The target is the FDX-ACB domain of mitochondrial phenylalanine--tRNA ligase from Dictyostelium discoideum. The site lies mostly on its strands, where aromatic and charged side chains mix, and extends to a helix and nearby loops.

Target sequence: SKYPSCFKDVSFWLEDEENFHENKFYEFVRESCGDLVERVDLVDNFTNKKLNKTSHCYRIYYRSMDRNLTNEEIDILQFNLREKLENHLSVKLR

The binder is an antibody Fv, starting from: VH: EVQLVESGGVLVKPGGSLKLSCAASGFTFSDYAMSWVRQTPEKRLEWVATILPSGRAKYYTDDVKGRFTVSRDNARNNLFLQMSHLRSEDTGIYYCSRINDEDALEFWGRGTTLTVSS VL: DIQMTQSPTSLSVSVGETVTITCRISENLNVEVAWYQQKEGKSPQLLVYATDKLADGVPSRFSGSGSGTQYSLKINSLQSEDFGNYYCQHAYEFRFTFGGGTKVEIK

Predicted starting complex, target first:
């Protein structure tokens, strides 16, 4: 695409670490945002041993093949994704 | 005992640059997201920047984007704020703070004072 | 723009009175709110996080509540050591927004 990508991050605590898989998050993002998703990178993964909690941060890159994406469009996609995420995966949004 | 100690605040002329430091002790620094928050002379609190534990994800308030860079050295338990193109509006007390698991600012340092004036 | 409006700006109250401070968020972001106390010459200290959870060591006379766009901090039976400034705060995607502050003065 000749149009630039942009990205937004999503961070959450894992509530069921043993059953969480990155591929389930990738699938959820693609189902929610469709062909506008160029790639998803895990950019932070840490475990707080004192709290016994693990947090992931994913970076979602968006790109259109035929137009510039506006900030408003990306904000809507991100909001809708976040609204469904906790019910779809065992995570707690940050 | 969690301790956060900021340093580096001084008087700087507009347009200048400065690097603030925050030394952390009493906890596993690399397990926590950290923020910089400033307090204006009018006593308003303004969030400046957040950095996640790995140091790769960083977030900034809009008016400092392109001028400030937050970074961390997890091996040495230090948080930094590199500032450039300073303006009088950047004047204030700069605090570093540790973010808890509910995204509140649980511990605050003592602050370091930056004055940007001709 | 998301704004956080805190009221009142200041209060003058007697020891033993009950105080309520309010924060309004301009949009419903489904977020939690934290409250901070700052005494003269000191750094802010966390009082309440996750809307209604007390930070360690905070007296039970402090309480938080709210949902949607309106949140409150209540101080029951205010003590002389409670004077100072109070700030609300929310976070959304690791971006923090503070209210304008409330100065509480003891009569």

Numbering runs sequentially along each chain. Binder residues and mutations are marked HC (heavy chain) or LC (light chain), and unmarked residues are the target's. All structures and binding outcomes here are computer predictions, not measurements. Each candidate is built on, and compared with, the best design so far, initially the starting one.

## Candidate 1

What happens when HC E102D and HC D103G are made together?

Result: Binding is predicted to weaken greatly. HC Glu102 only grazed Lys92, but HC Asp103 formed a salt bridge with Arg94, which glycine cannot replace. That loss is the likelier cause.

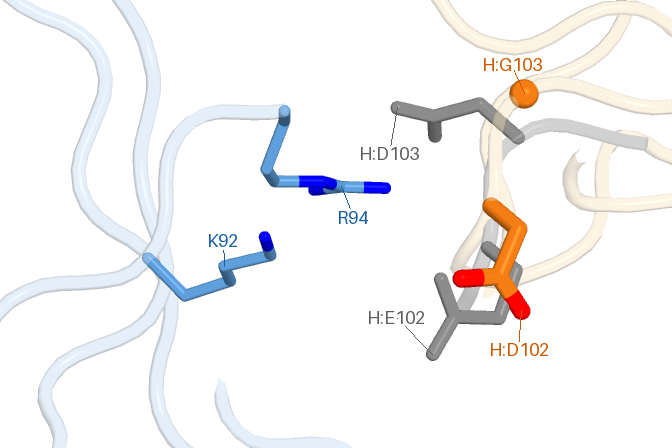
HC D103G and HC E102D near Lys92 and Arg94, with old side chains gray, new ones orange and target residues blue. Only one of the repeated predictions is pictured each time, with dashes for its possible hydrogen bonds; the text counts only contacts that most of the models share.

## Candidate 2

How do tyrosines fare in HC P53Y and LC F94Y?

Result: Predicted binding hardly changes. Both keep the earlier packing and hydrogen-bond to Arg94. Losses elsewhere, including the bond from HC Arg56 to the Val43 backbone, may offset these gains.

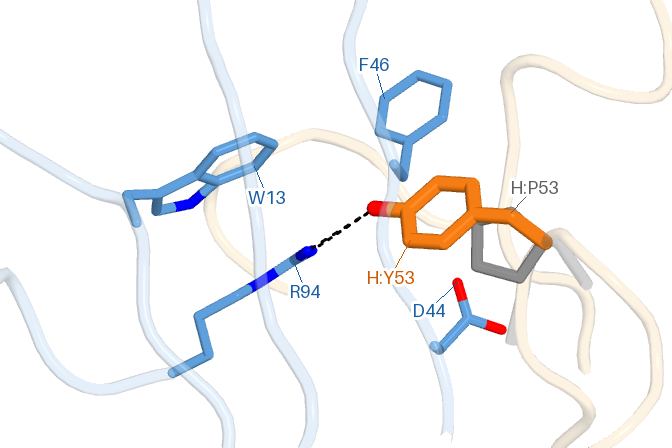
HC P53Y with Trp13, Asp44, Phe46 and Arg94.

## Candidate 3

What follows from HC A57D with HC D101E?

Result: The pair is computed to be highly unfavorable. HC Asp101 had rested against Trp13 and Leu51 and paired with Lys53, while HC Ala57 lay near Asp9. No reliable binding pose emerges, so the cause is uncertain.

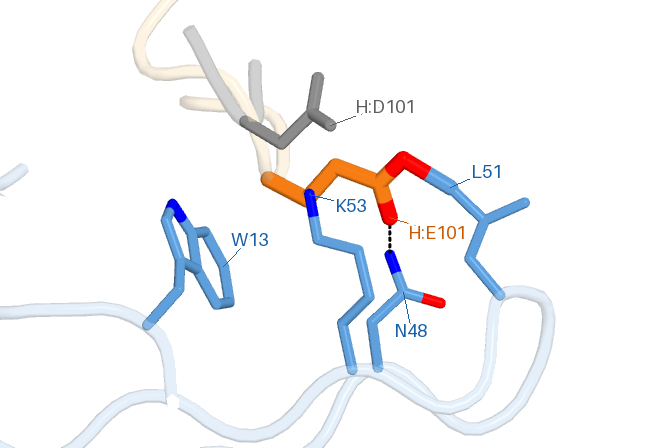
HC D101E with Trp13, Asn48, Leu51 and Lys53.

## Candidate 4

What do the more hydrophobic HC D101V and LC F94W do?

Result: The computed effect is about neutral. HC Val101 gives up the Lys53 salt bridge but retains its packing and backbone bond to Trp13. LC Trp94 adds a hydrogen bond to Ser11. Either that compensates, or the salt bridge matters little.

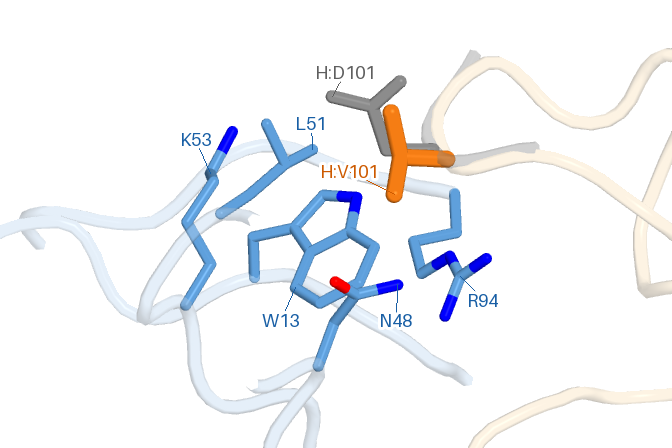
HC D101V with Trp13, Asn48, Leu51 and Lys53.

## Candidate 5

How does HC Y59F combine with LC F94E?

Result: Much weaker binding is predicted. HC Phe59 lacks the hydroxyl that bonded to Asp9. LC Glu94 bonds to Ser11 and pairs with Arg82, but the aromatic packing on Ser11 and Arg94 is gone. Polar contacts may be a poor substitute for that ring.

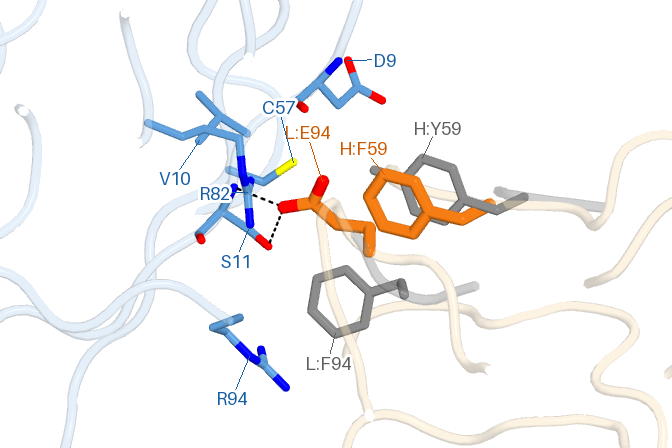
LC F94E and HC Y59F with Asp9, Ser11, Arg82 and Arg94.

## Candidate 6

What comes of HC S54N and HC D103M?

Result: These mutations are computed to be strongly unfavorable. HC Asn54 preserves serine's hydrogen bonds to Val43 and Asp44. HC Met103 lies against Arg94 but has no charge to pair with it, again suggesting that the salt bridge matters.

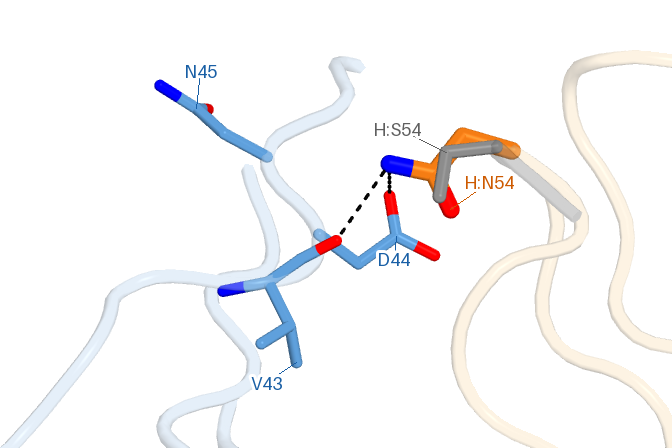
HC S54N with Val43, Asp44 and Asn45.

## Candidate 7

Where do HC Y32R and HC D103E lead?

Result: They are predicted to weaken binding. HC Glu103 maintains the Arg94 salt bridge, while HC Arg32 loses tyrosine's hydrogen bond to Asn48. The decline is smaller than when HC position 103 lost its charge, though the accompanying mutations differ.

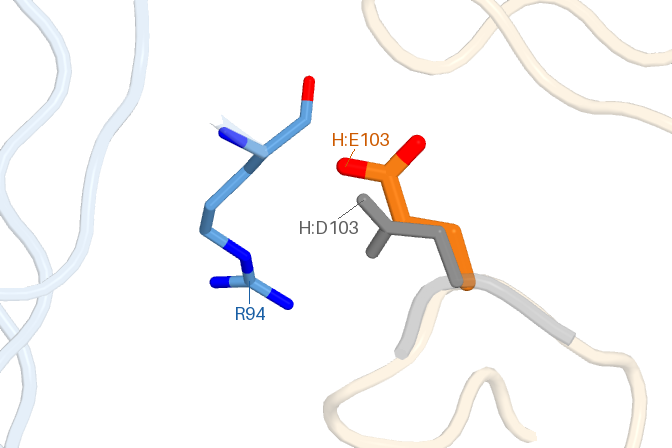
HC D103E beside Arg94.

## Candidate 8

What if HC P53Y is paired with HC R56M?

Result: This is predicted to strengthen binding, and it becomes the best design so far. HC Tyr53 packs against Phe46, as proline did, and also reaches Arg94 with a hydrogen bond. LC Glu93 gains a backbone bond to Arg94. These additions seem to outweigh HC Met56 losing arginine's hold on Val43.

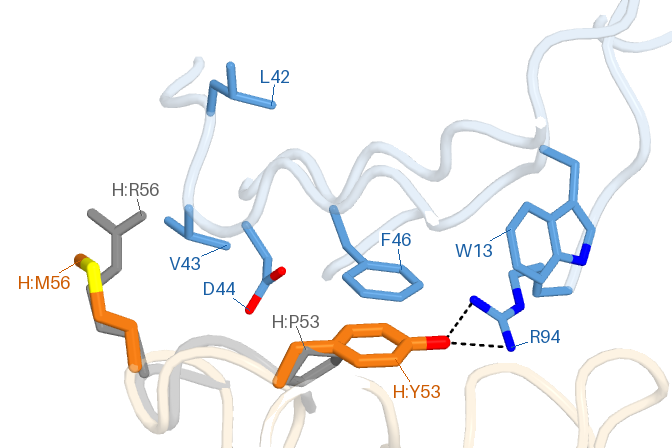
HC P53Y and HC R56M with Val43, Asp44, Phe46 and Arg94.

## Candidate 9

What does the reversion HC Y53P do alongside LC D52K?

Result: The combination is computed to be unfavorable. Proline still meets Phe46, but the Arg94 hydrogen bonds from HC Tyr53 and LC Glu93 disappear. LC position 52 makes no lasting contact before or after, which points toward the tyrosine as the important loss.

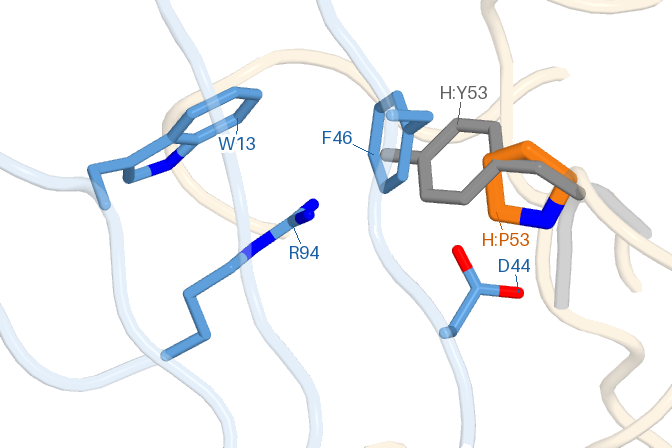
HC Y53P with Trp13, Asp44, Phe46 and Arg94.

## Candidate 10

How are the positive charges of HC Y53K and LC Y92R received?

Result: Predicted binding falls steeply. The replaced tyrosines had bonded to Arg94 and Arg82, respectively. Repulsion from those arginines is plausible, but the pose is too uncertain to show it.

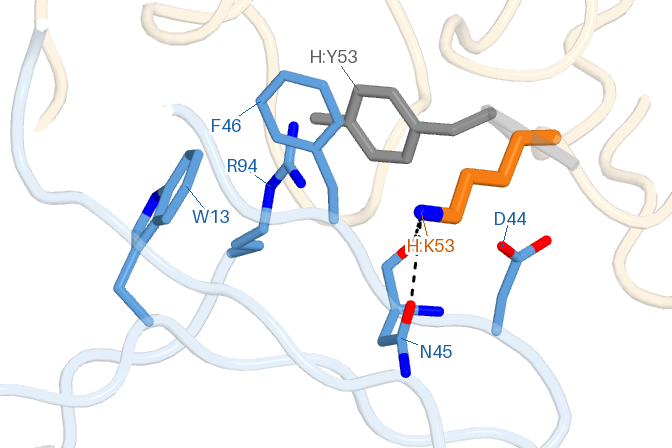
HC Y53K with Asp44, Phe46 and Arg94.

## Candidate 11

What is the effect of HC L52K with LC Y92Q?

Result: Binding is expected to weaken. HC Lys52 bonds to Ser11 in place of leucine's packing on Asp44 and Cys57, and nearby HC Ser54 loses its bonds to Asp44. LC Gln92 touches Arg82 without the former hydrogen bond. Either mutation could be responsible.

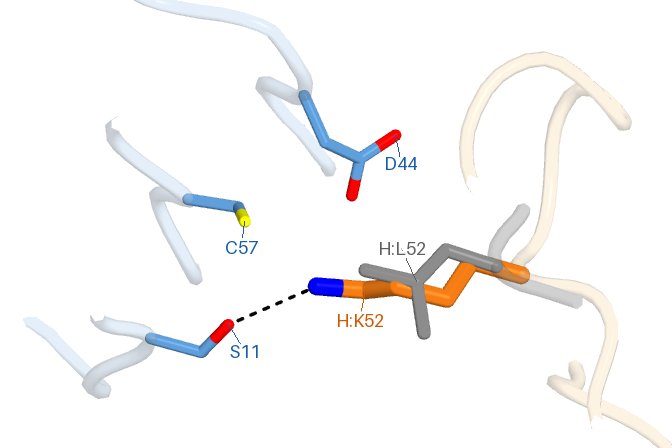
HC L52K with Ser11, Asp44 and Cys57.

## Candidate 12

What happens with HC Y53I and LC F94Y?

Result: The computed effect is very unfavorable. HC Ile53 contacts Phe46 but cannot hydrogen-bond to Arg94. LC Tyr94 does bond to that arginine, yet this apparently cannot make up for losing HC Tyr53.

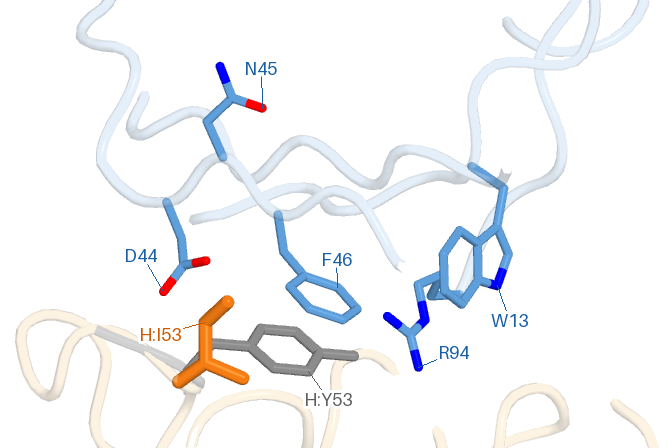
HC Y53I with Asp44, Phe46 and Arg94.

## Candidate 13

How do HC Y53D and HC S54N work out?

Result: A large weakening is predicted. HC Asp53 loses the Arg94 bond and sits close to Asp44, where like charges probably repel. HC Asn54 bonds to Val43 and Asp44, although its backbone no longer bonds to the latter.

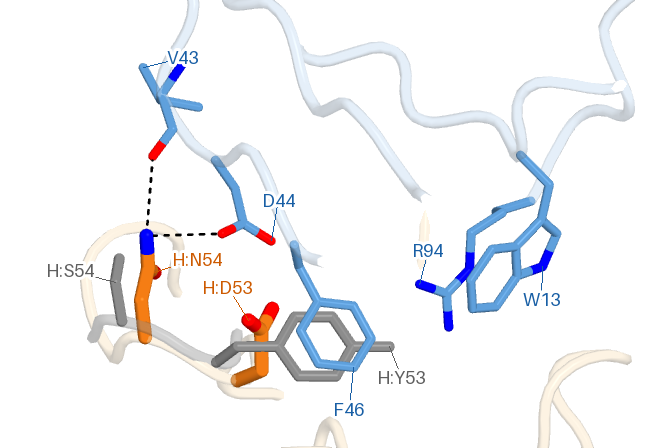
HC Y53D and HC S54N with Val43, Asp44, Phe46 and Arg94.

## Candidate 14

What do the larger side chains of HC D103R and LC F94W bring?

Result: They are predicted to weaken binding sharply. HC Arg103 trades the Arg94 salt bridge for a bond to its backbone, and HC Asp101 loses its bonds to Trp13 and Lys53. Since LC Trp94 was tolerated in candidate 4, charge reversal is the stronger suspect.

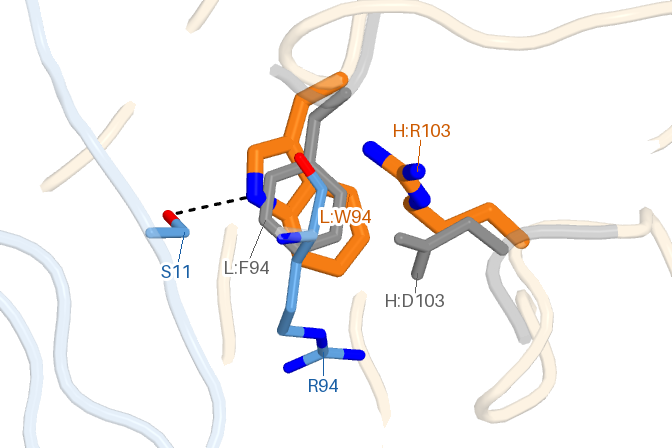
LC F94W and HC D103R with Ser11 and Arg94.

## Candidate 15

What about HC S54V with LC N28A?

Result: Computed binding stays about level. Valine replaces serine's side-chain bond to Asp44 with packing, and the backbones of HC Gly55 and HC Met56 gain bonds to that residue, perhaps compensating. LC Asn28 had only brushed Phe79.

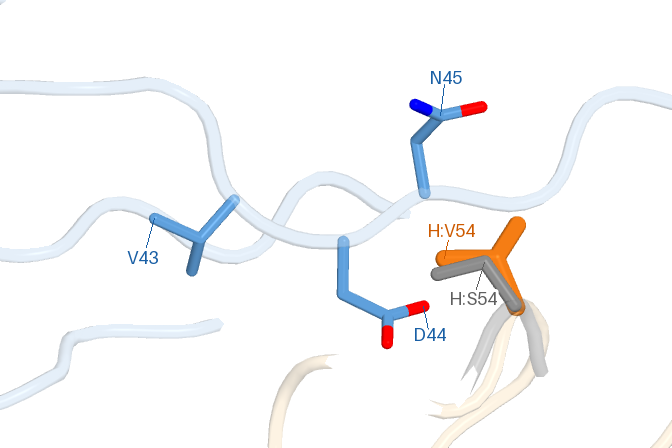
HC S54V with Val43, Asp44 and Asn45.

## Candidate 16

How does the design respond to HC L52P and LC Y92N?

Result: The pair is computed to be favorable and is carried forward as the best design so far. Both residues pack less, though LC Asn92 keeps the Arg82 hydrogen bond. New bonds link the HC Met56 backbone to Arg59, HC Asp101 to Asn48 and LC Glu93 to Ser11, while the Asp9 bond and Lys53 salt bridge go. The loops may settle better, but neither mutation can be credited alone.

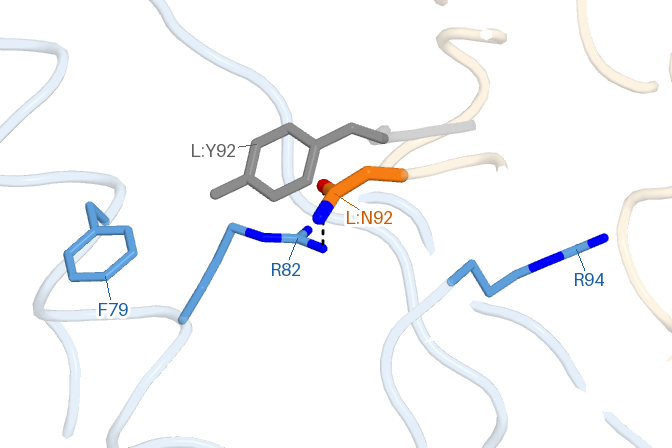
LC Y92N with Phe79, Arg82 and Arg94.

## Candidate 17

What results from HC D31N and HC A57G?

Result: Binding is predicted to be far weaker. HC Asn31 packs on Phe46 as aspartate did. The HC Met56 backbone loses its bond to Arg59, possibly because the adjacent glycine loosens the loop, but the contacts do not fully explain so large a drop.

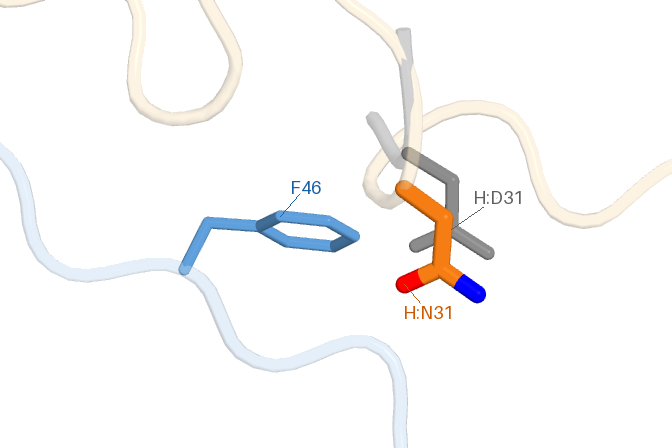
HC D31N beside Phe46.

## What the target wants

The overall best is candidate 16, carrying HC L52P, HC P53Y, HC R56M and LC Y92N. Its interface is modelled with confidence, and it is predicted to bind far more strongly than the starting design.

Final sequence: VH: EVQLVESGGVLVKPGGSLKLSCAASGFTFSDYAMSWVRQTPEKRLEWVATIPYSGMAKYYTDDVKGRFTVSRDNARNNLFLQMSHLRSEDTGIYYCSRINDEDALEFWGRGTTLTVSS VL: DIQMTQSPTSLSVSVGETVTITCRISENLNVEVAWYQQKEGKSPQLLVYATDKLADGVPSRFSGSGSGTQYSLKINSLQSEDFGNYYCQHANEFRFTFGGGTKVEIK

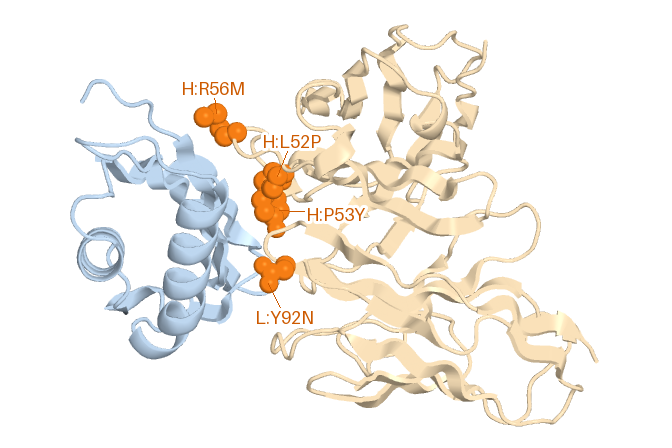
The final complex, with the target pale blue, the binder pale orange and side chains that differ from the start as orange spheres.

The predictions favor surrounding Arg94: an acid at HC position 103 for the salt bridge, a tyrosine at HC position 53 that also packs on Phe46, and an aromatic ring at LC position 94 against Ser11 and Arg94. At Arg82, they favor a hydrogen-bonding side chain at LC position 92 beside the negative charge of LC Glu93. Along the strands, the best design uses proline at HC position 52, with HC Ser54 bonding to Asp44, HC Met56 against Val43 and HC Asp101 against Trp13. Valine appears tolerable at HC positions 54 and 101.

Because mutations came in pairs, individual preferences remain inferences. The predictions disfavor removing or reversing the charge at HC position 103, replacing HC Tyr53 with a charged or aliphatic residue, and exchanging the LC Phe94 ring for an acid. Both candidates that altered HC Ala57, and both with HC Asn54, are also computed to be highly unfavorable.